# Shaping a nanobody loop against a PqqD family protein

A phenylalanine at the end of a β-strand marked this site on a PqqD family protein from *Sphingobacterium*. Beside it, helices presented a mixture of nonpolar, polar and charged side chains.

Target sequence: MKLRGDLQLRKLGDDHILVFPGQDQLDVSKVYTFNETAVQIWLELQGKEFNVESVTAVLLDYYEVEEIEAEKDAAKLVKQFEKQGFLI

Starting nanobody: QVQLVESGGGLVQAGGSLRLSCAASGFTLSDYDVNWFRRAPGKEREFVAAIKAIGGRTFYTDSVQGRFTISRDHAKNTVSLQMNSLRPEDTAVYYCAALKEVIGMVLTYWGQGTRVTVSA

Computed backbone of the complex, before any changes:
Amino acid sequence: MKLRGDLQLRKLGDDHILVFPGQDQLDVSKVYTFNETAVQIWLELQGKEFNVESVTAVLLDYYEVEEIEAEKDAAKLVKQFEKQGFLI
Amino acid sequence: QVQLVESGGGLVQAGGSLRLSCAASGFTLSDYDVNWFRRAPGKEREFVAAIKAIGGRTFYTDSVQGRFTISRDHAKNTVSLQMNSLRPEDTAVYYCAALKEVIGMVLTYWGQGTRVTVSA
């Protein structure tokens, strides 16, 4: 699986927001925000083929968590990416 | 269609009470942390109260502690803010927000707000 190449992270204060193509973020009723660590994870995955196992490895590089917790979080993250339409 | 809608605002005398409601359609609100914010005229939006999805723990800004109570109604898919002992400085537009976080990535749904005016 792979992230859509047309999604952009745009800085807003101390966080970043995810911007969809052709949208100027005029609709404020639904917003995706990323902290600095989440931005780094996104950049690690961007442009690469990945699965739950490879996302687990990325999370272990950025968080001090046990491998079992990282696997659960990676599965949740991939499921959220699928649900929100971030994947190709 | 996914929506988050506030209601229950109005004009009230100082010392009075109002109950605000935040209703979700198109998603299960009990899966989300819910925050209330307010924006007074000419001021930035400030945090008022929150209720966590897991465990139901509540949080309040100092100026409303002991006067405001946030609660969930799972059957109605709503969160309420009971506002007692209202003061003129509580005058603001009140917004609810439903938040879900996964690994520093936060999805937030915002309501359009409900106006509260507290007269002296």

All structures and binding effects here were computed rather than measured, however plausible they look. Numbering runs sequentially along each chain, so residues 102 to 110 are the nanobody's, and all lower numbers mentioned are the target's.

In the starting design, the nanobody's CDR3 loop lay alongside the target strand. G104, V106, T108 and framework residue W110 formed backbone hydrogen bonds with target N35, T33, V31 and S29, respectively. Each mutant was made from the best design so far, called the template, and compared with it.

## Mutant 1: I103V and M105N

Predicted binding after I103V and M105N was far weaker. I103 had rested against target Y63 and D73, and M105 against F34 and F81. The mutant could not be placed reliably, leaving its contacts unknown. A short, polar asparagine probably suited those aromatic rings poorly, although the smaller valine may have contributed. The template was kept.

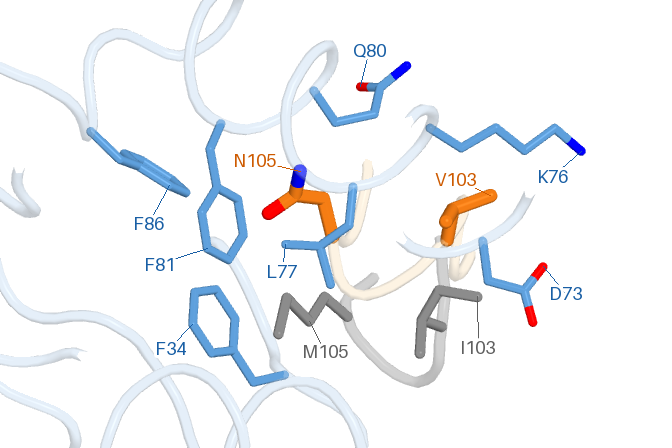
M105N and I103V, with old side chains in gray, new ones in orange, and target residues, including F34, D73 and F81, in blue. The close-ups each come from a single predicted structure, whose polar contacts are dashed; the discussion ignores those that don't recur across predictions.

## Mutant 2: V102D and L107T

As modelled, V102D with L107T was a loss for binding. V102 had touched target K76 and L77, while L107 lay against K30 and Y32. No dependable structure emerged for the mutant. Both mutations made nonpolar side chains more polar, and aspartate is especially costly to withdraw from water, but their effects could not be separated. Neither was retained.

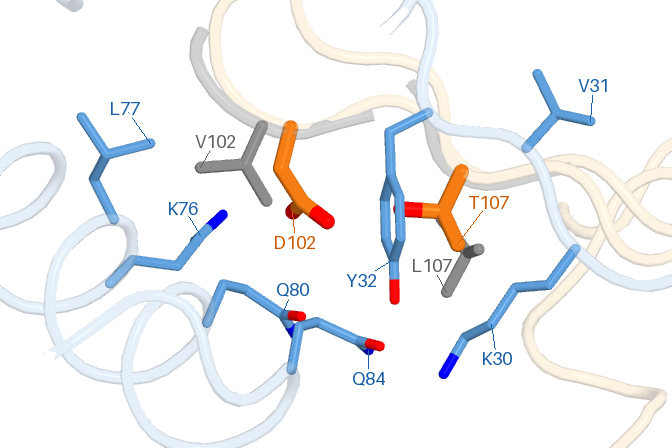
L107T and V102D near target K30, Y32, K76 and L77.

## Mutant 3: I103Y and Y109Q

Given I103Y and Y109Q, binding was expected to diminish. The pair put a bulky ring where I103 had met target Y63 and D73, and removed the ring that had leaned on K30. Crowding at one position or lost contact at the other could account for this, though the new arrangement was too uncertain to tell. The template stayed.

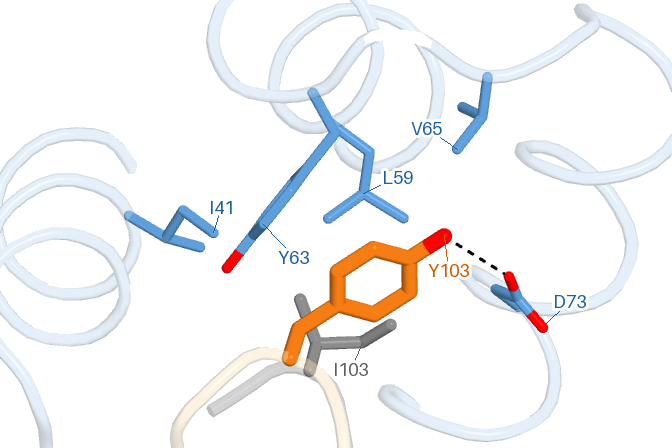
I103Y among target L59, Y63 and D73.

## Mutant 4: V106I, L107P and Y109K

Computed binding after V106I, L107P and Y109K was much weaker, and the set was dropped. V106 had bonded to the target's T33 backbone, with L107 against K30 and Y32, and Y109 against K30. Without a trustworthy structure, only inference remained. Proline tends to disrupt an extended strand, and lysine at 109 may have been repelled by target K30.

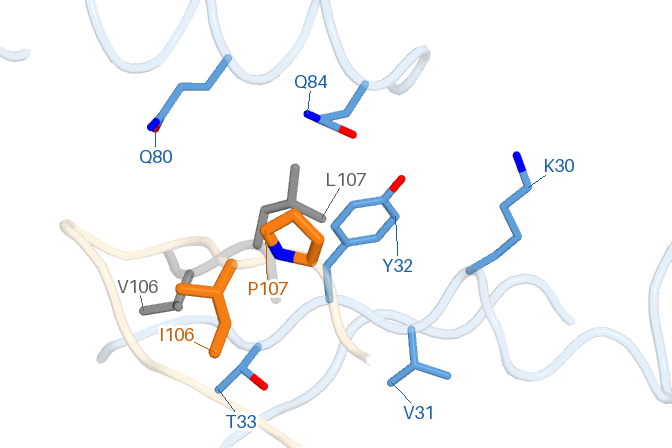
L107P and V106I beside target K30, V31, Y32 and T33.

## Mutant 5: I103E and V106T

By the prediction, I103E with V106T was a large gain for binding, and this mutant became the template. Residue 103 moved from target Y63 and D73 to lie against K76 and L77, although its negative charge remained near that of D73. T106 preserved the backbone bond to T33. Elsewhere, V102 left K76 and L77 for Q80, and Y109 gained a hydrogen bond to K30.

Glutamate may have benefited from the positive K76, while threonine kept valine's strand-favoring branched shape and added a hydroxyl. This mutant alone could not show which mattered.

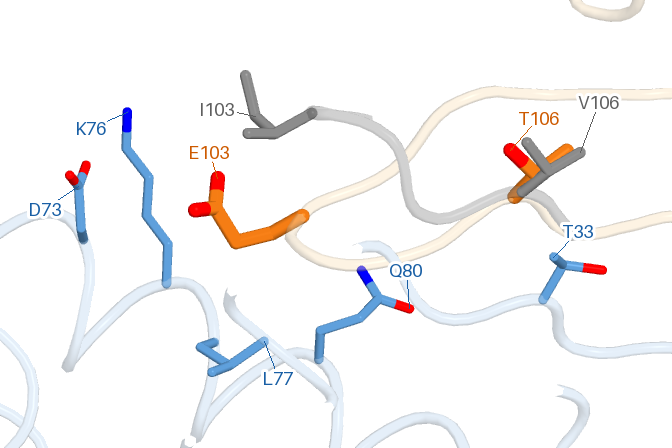
I103E and V106T with target T33, D73, K76 and L77, the old binder laid onto the new pose.

## Mutant 6: M105I and L107T

With M105I and L107T, expected binding was essentially unaltered. In the template, M105 reached target Y32, F34, F81 and F86, whereas isoleucine touched only F34. T107 kept leucine's contact with Y32, added K30 and formed a hydrogen bond to Q80, and E103 came against D73. Gains and losses may have cancelled. The template did not change.

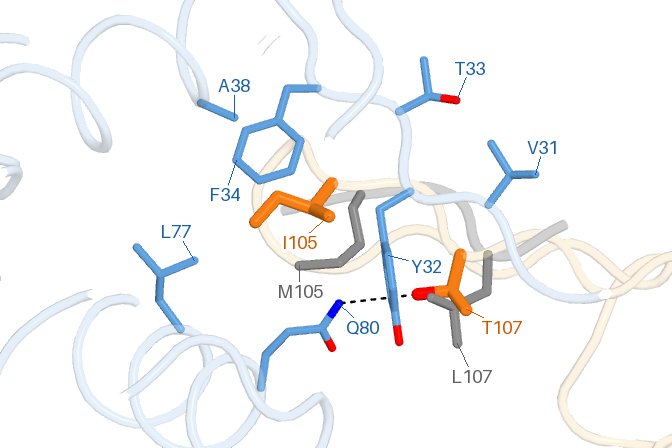
M105I and L107T near target Y32, F34 and Q80.

## Mutant 7: V102Q and T108M

Binding after V102Q and T108M was predicted to be far weaker. V102 had touched target Q80, and T108 had paired with the backbone of V31. Both short, branched residues became long and flexible, which may have loosened the loop, but no reliable placement was available to support that idea. Both mutations were discarded.

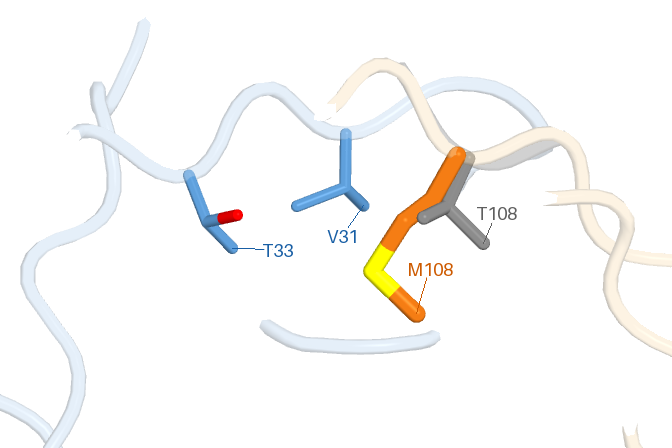
T108M beside target V31 and T33.

## Mutant 8: V102Y and T108S

In the model, V102Y with T108S was a heavy loss for binding. Y102 still touched target Q80, and S108 kept the backbone bond to V31 while adding a side-chain bond to that same backbone. However, E103 lost contact with L77, and Y109 lost its hydrogen bond to K30. The added bond apparently did not offset disturbances along the loop, and the template stood.

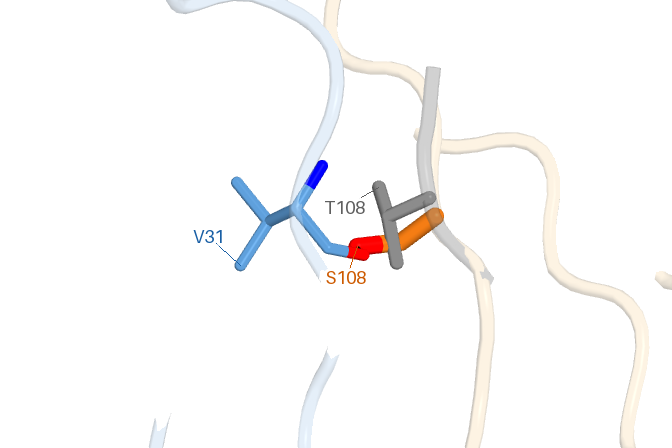
T108S next to target V31.

## Mutant 9: V102S and Y109N

Given V102S and Y109N, the model expected greatly diminished binding. V102 had lain against target Q80, and Y109 had both touched and hydrogen-bonded to K30. The smaller, polar replacements probably offered less surface to these partners, though their positions could not be established. Neither was carried forward.

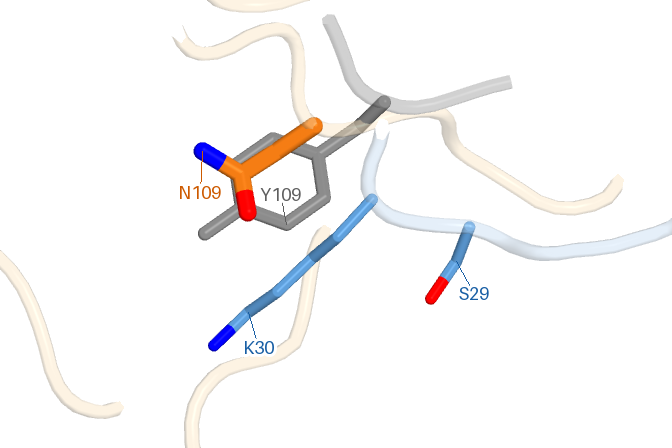
Y109N near target S29 and K30.

## Mutant 10: E103Y, L107K and Y109N

Modelled binding after E103Y, L107K and Y109N was far weaker, so the template remained. E103 had contacted target K76 and L77, L107 had met Y32, and Y109 had engaged K30. The mutant yielded no credible arrangement. Tyrosine at 103 and asparagine at 109 had each appeared in an earlier loss, and lysine at 107 may have added repulsion from K30.

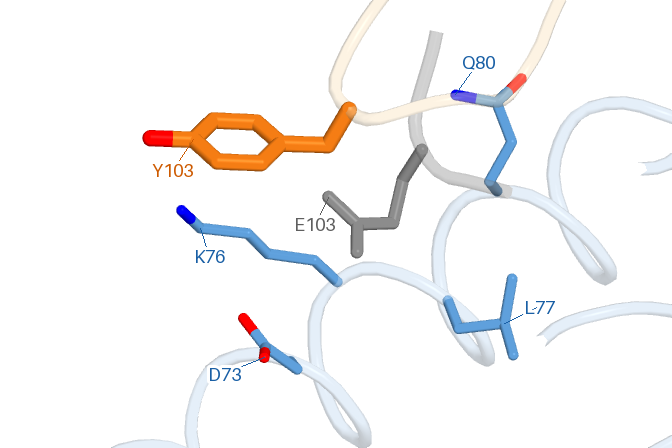
E103Y with target D73, K76, L77 and Q80, the mutant laid onto the earlier design's pose.

## Mutant 11: L107F, T108S and Y109W

As computed, L107F, T108S and Y109W were a major loss for binding and were set aside. The original residues had met target Y32, V31 and K30, respectively, while the new contacts were undetermined. Larger rings may have crowded the strand, and serine lacked the branching that helps threonine favor an extended backbone.

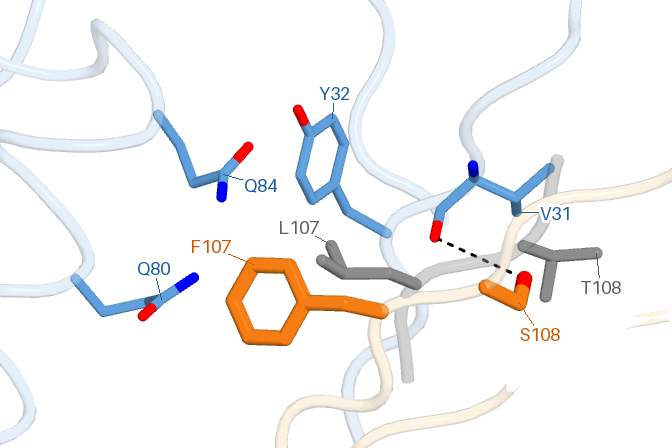
L107F and T108S near target V31, Y32, Q80 and Q84.

## Mutant 12: E103I, M105I and L107T

Given E103I, M105I and L107T, binding was expected to improve, and all three entered the template. Isoleucine at 103 touched target Y63, D73 and L77, giving up K76 but removing the negative charge beside D73. I105 touched only F34, T107 stayed against Y32, and Y109 lost its hydrogen bond to K30.

Mutant 6 had carried the same mutations at 105 and 107 with little effect, which pointed to E103I as the helpful one in this background. Relief of charge repulsion and a better nonpolar fit were plausible reasons.

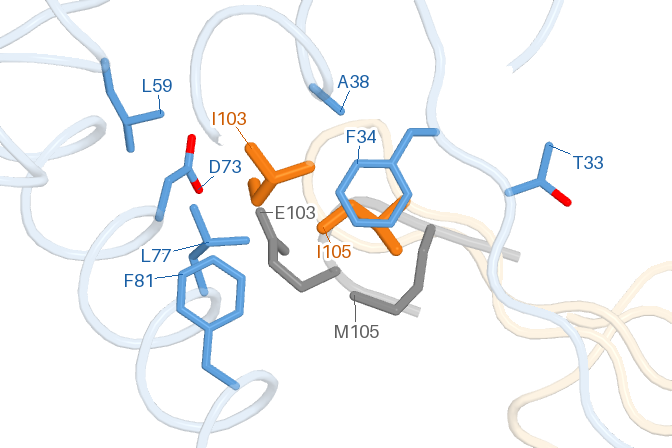
M105I and E103I among target F34, D73, L77 and F81.

## Mutant 13: I103F, I105W and T108E

Predicted binding after I103F, I105W and T108E was much weaker. F103 exchanged target Y63 for K76. W105 reached beyond F34 to Y32, Q80, F81, Q84 and F86, and E108 kept its backbone bond to V31 while adding a hydrogen bond to T33. These broader contacts did not explain the loss, although fitting larger rings or a new charge may have been costly. The template was kept.

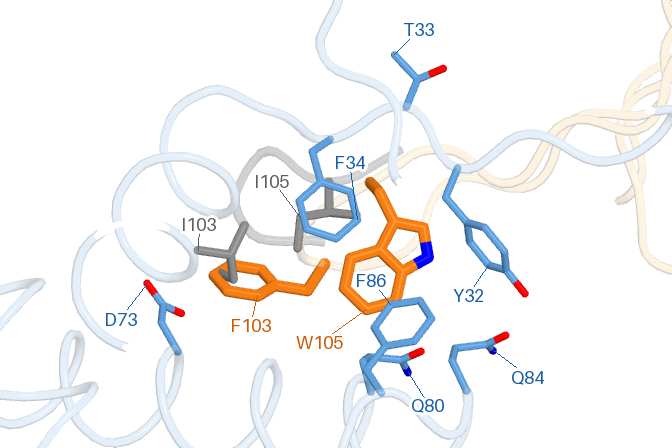
I105W and I103F with target Y32, F34, D73, Q84 and F86.

## Mutant 14: I103V, G104F and T107I

In the prediction, I103V, G104F and T107I made little difference to binding. V103 kept target D73 but traded Y63 and L77 for K76. F104 preserved the backbone bond to N35, and its ring met T37, A38, I41, L59 and D73. I107 touched K30 as well as Y32, I105 gained L77 and F81, and Y109 regained its hydrogen bond to K30.

Position 104 evidently had room for a ring in this combination, but the extra contacts brought no clear benefit, and the mutations were not adopted.

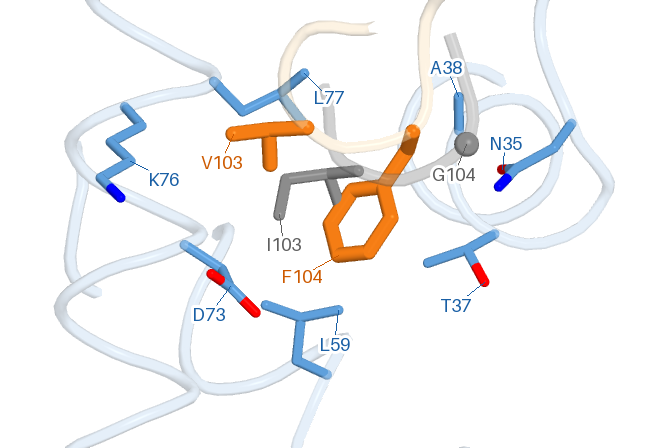
G104F and I103V near target N35, A38, L59, D73 and K76.

## Mutant 15: T106N and Y109L

With T106N and Y109L, expected binding was sharply diminished. N106 still bonded to the target's T33 backbone, L109 still touched K30, and I105 gained F81, so the contacts offered no explanation. Asparagine's lower preference for strands, or the loss of an aromatic face against the lysine, may have been responsible. The template stayed.

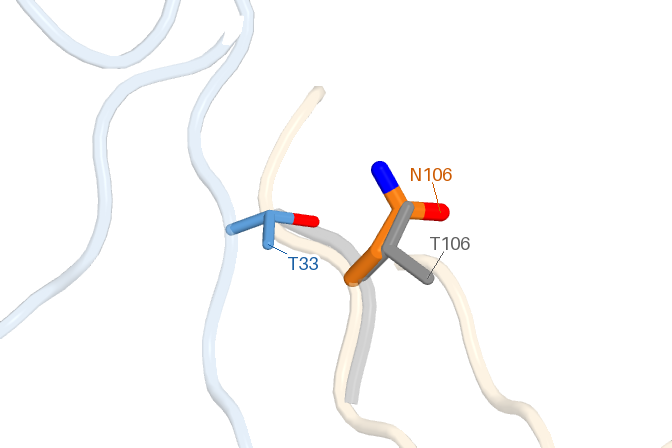
T106N beside target T33.

## Mutant 16: G104A, T106S and T108V

Computed binding after G104A, T106S and T108V was far weaker, and none was retained. These positions had made the backbone bonds to target N35, T33 and V31, and the mutant could not be positioned with confidence. Since 104 had accepted phenylalanine in mutant 14, alanine's size seemed an unlikely cause. Lost branching at 106 or the lost hydroxyl at 108 may have mattered more.

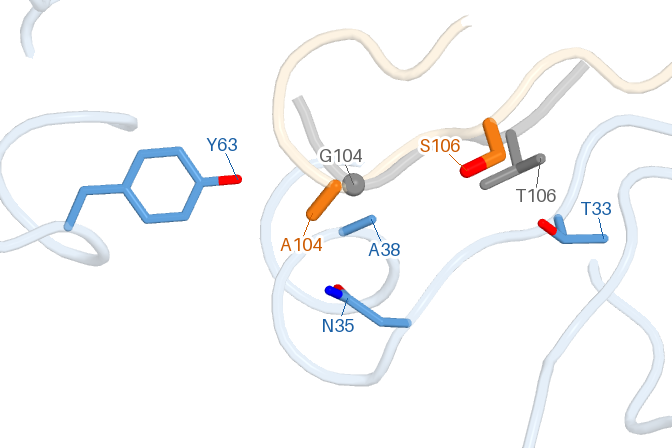
G104A and T106S near target T33, N35, A38 and Y63.

## The final design

Mutant 12 was the best design overall: QVQLVESGGGLVQAGGSLRLSCAASGFTLSDYDVNWFRRAPGKEREFVAAIKAIGGRTFYTDSVQGRFTISRDHAKNTVSLQMNSLRPEDTAVYYCAALKEVIGITTTYWGQGTRVTVSA

It was predicted to bind far better than the start, with moderate confidence in the modelled interface. Because position 103 returned to isoleucine, its net mutations were M105I, V106T and L107T. The near-neutral result of mutant 6 suggested that V106T supplied much of the gain, although it was never tested alone.

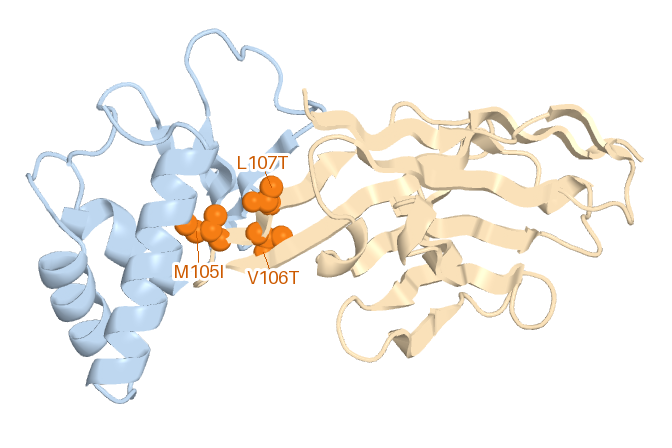
The whole final complex, with the target in pale blue, the nanobody in pale orange, and the side chains changed by M105I, V106T and L107T as orange spheres.

## What this target wants from a binder

The predictions favored a binder strand running along the target's, held by backbone bonds from 104, 106, 108 and 110 to target N35, T33, V31 and S29. Threonine was preferred at 106 and 108, and glycine sufficed at 104. The favored side chains around them were mostly compact and branched: valine at 102 near target K76, isoleucine at 103 against Y63, D73 and L77, and isoleucine or methionine at 105 against F34. Threonine, leucine or isoleucine served at 107 beside Y32, and tyrosine at 109 lay against K30.

The predictions disfavored every mutant that replaced V102, T108 or Y109, as well as those with a ring at 103, asparagine or tryptophan at 105, or proline, lysine or phenylalanine at 107. Those mutations always came with others, so each warning remains tentative. Overall, the models favored preserving the paired strand with side chains of suitable size over simply adding contacts.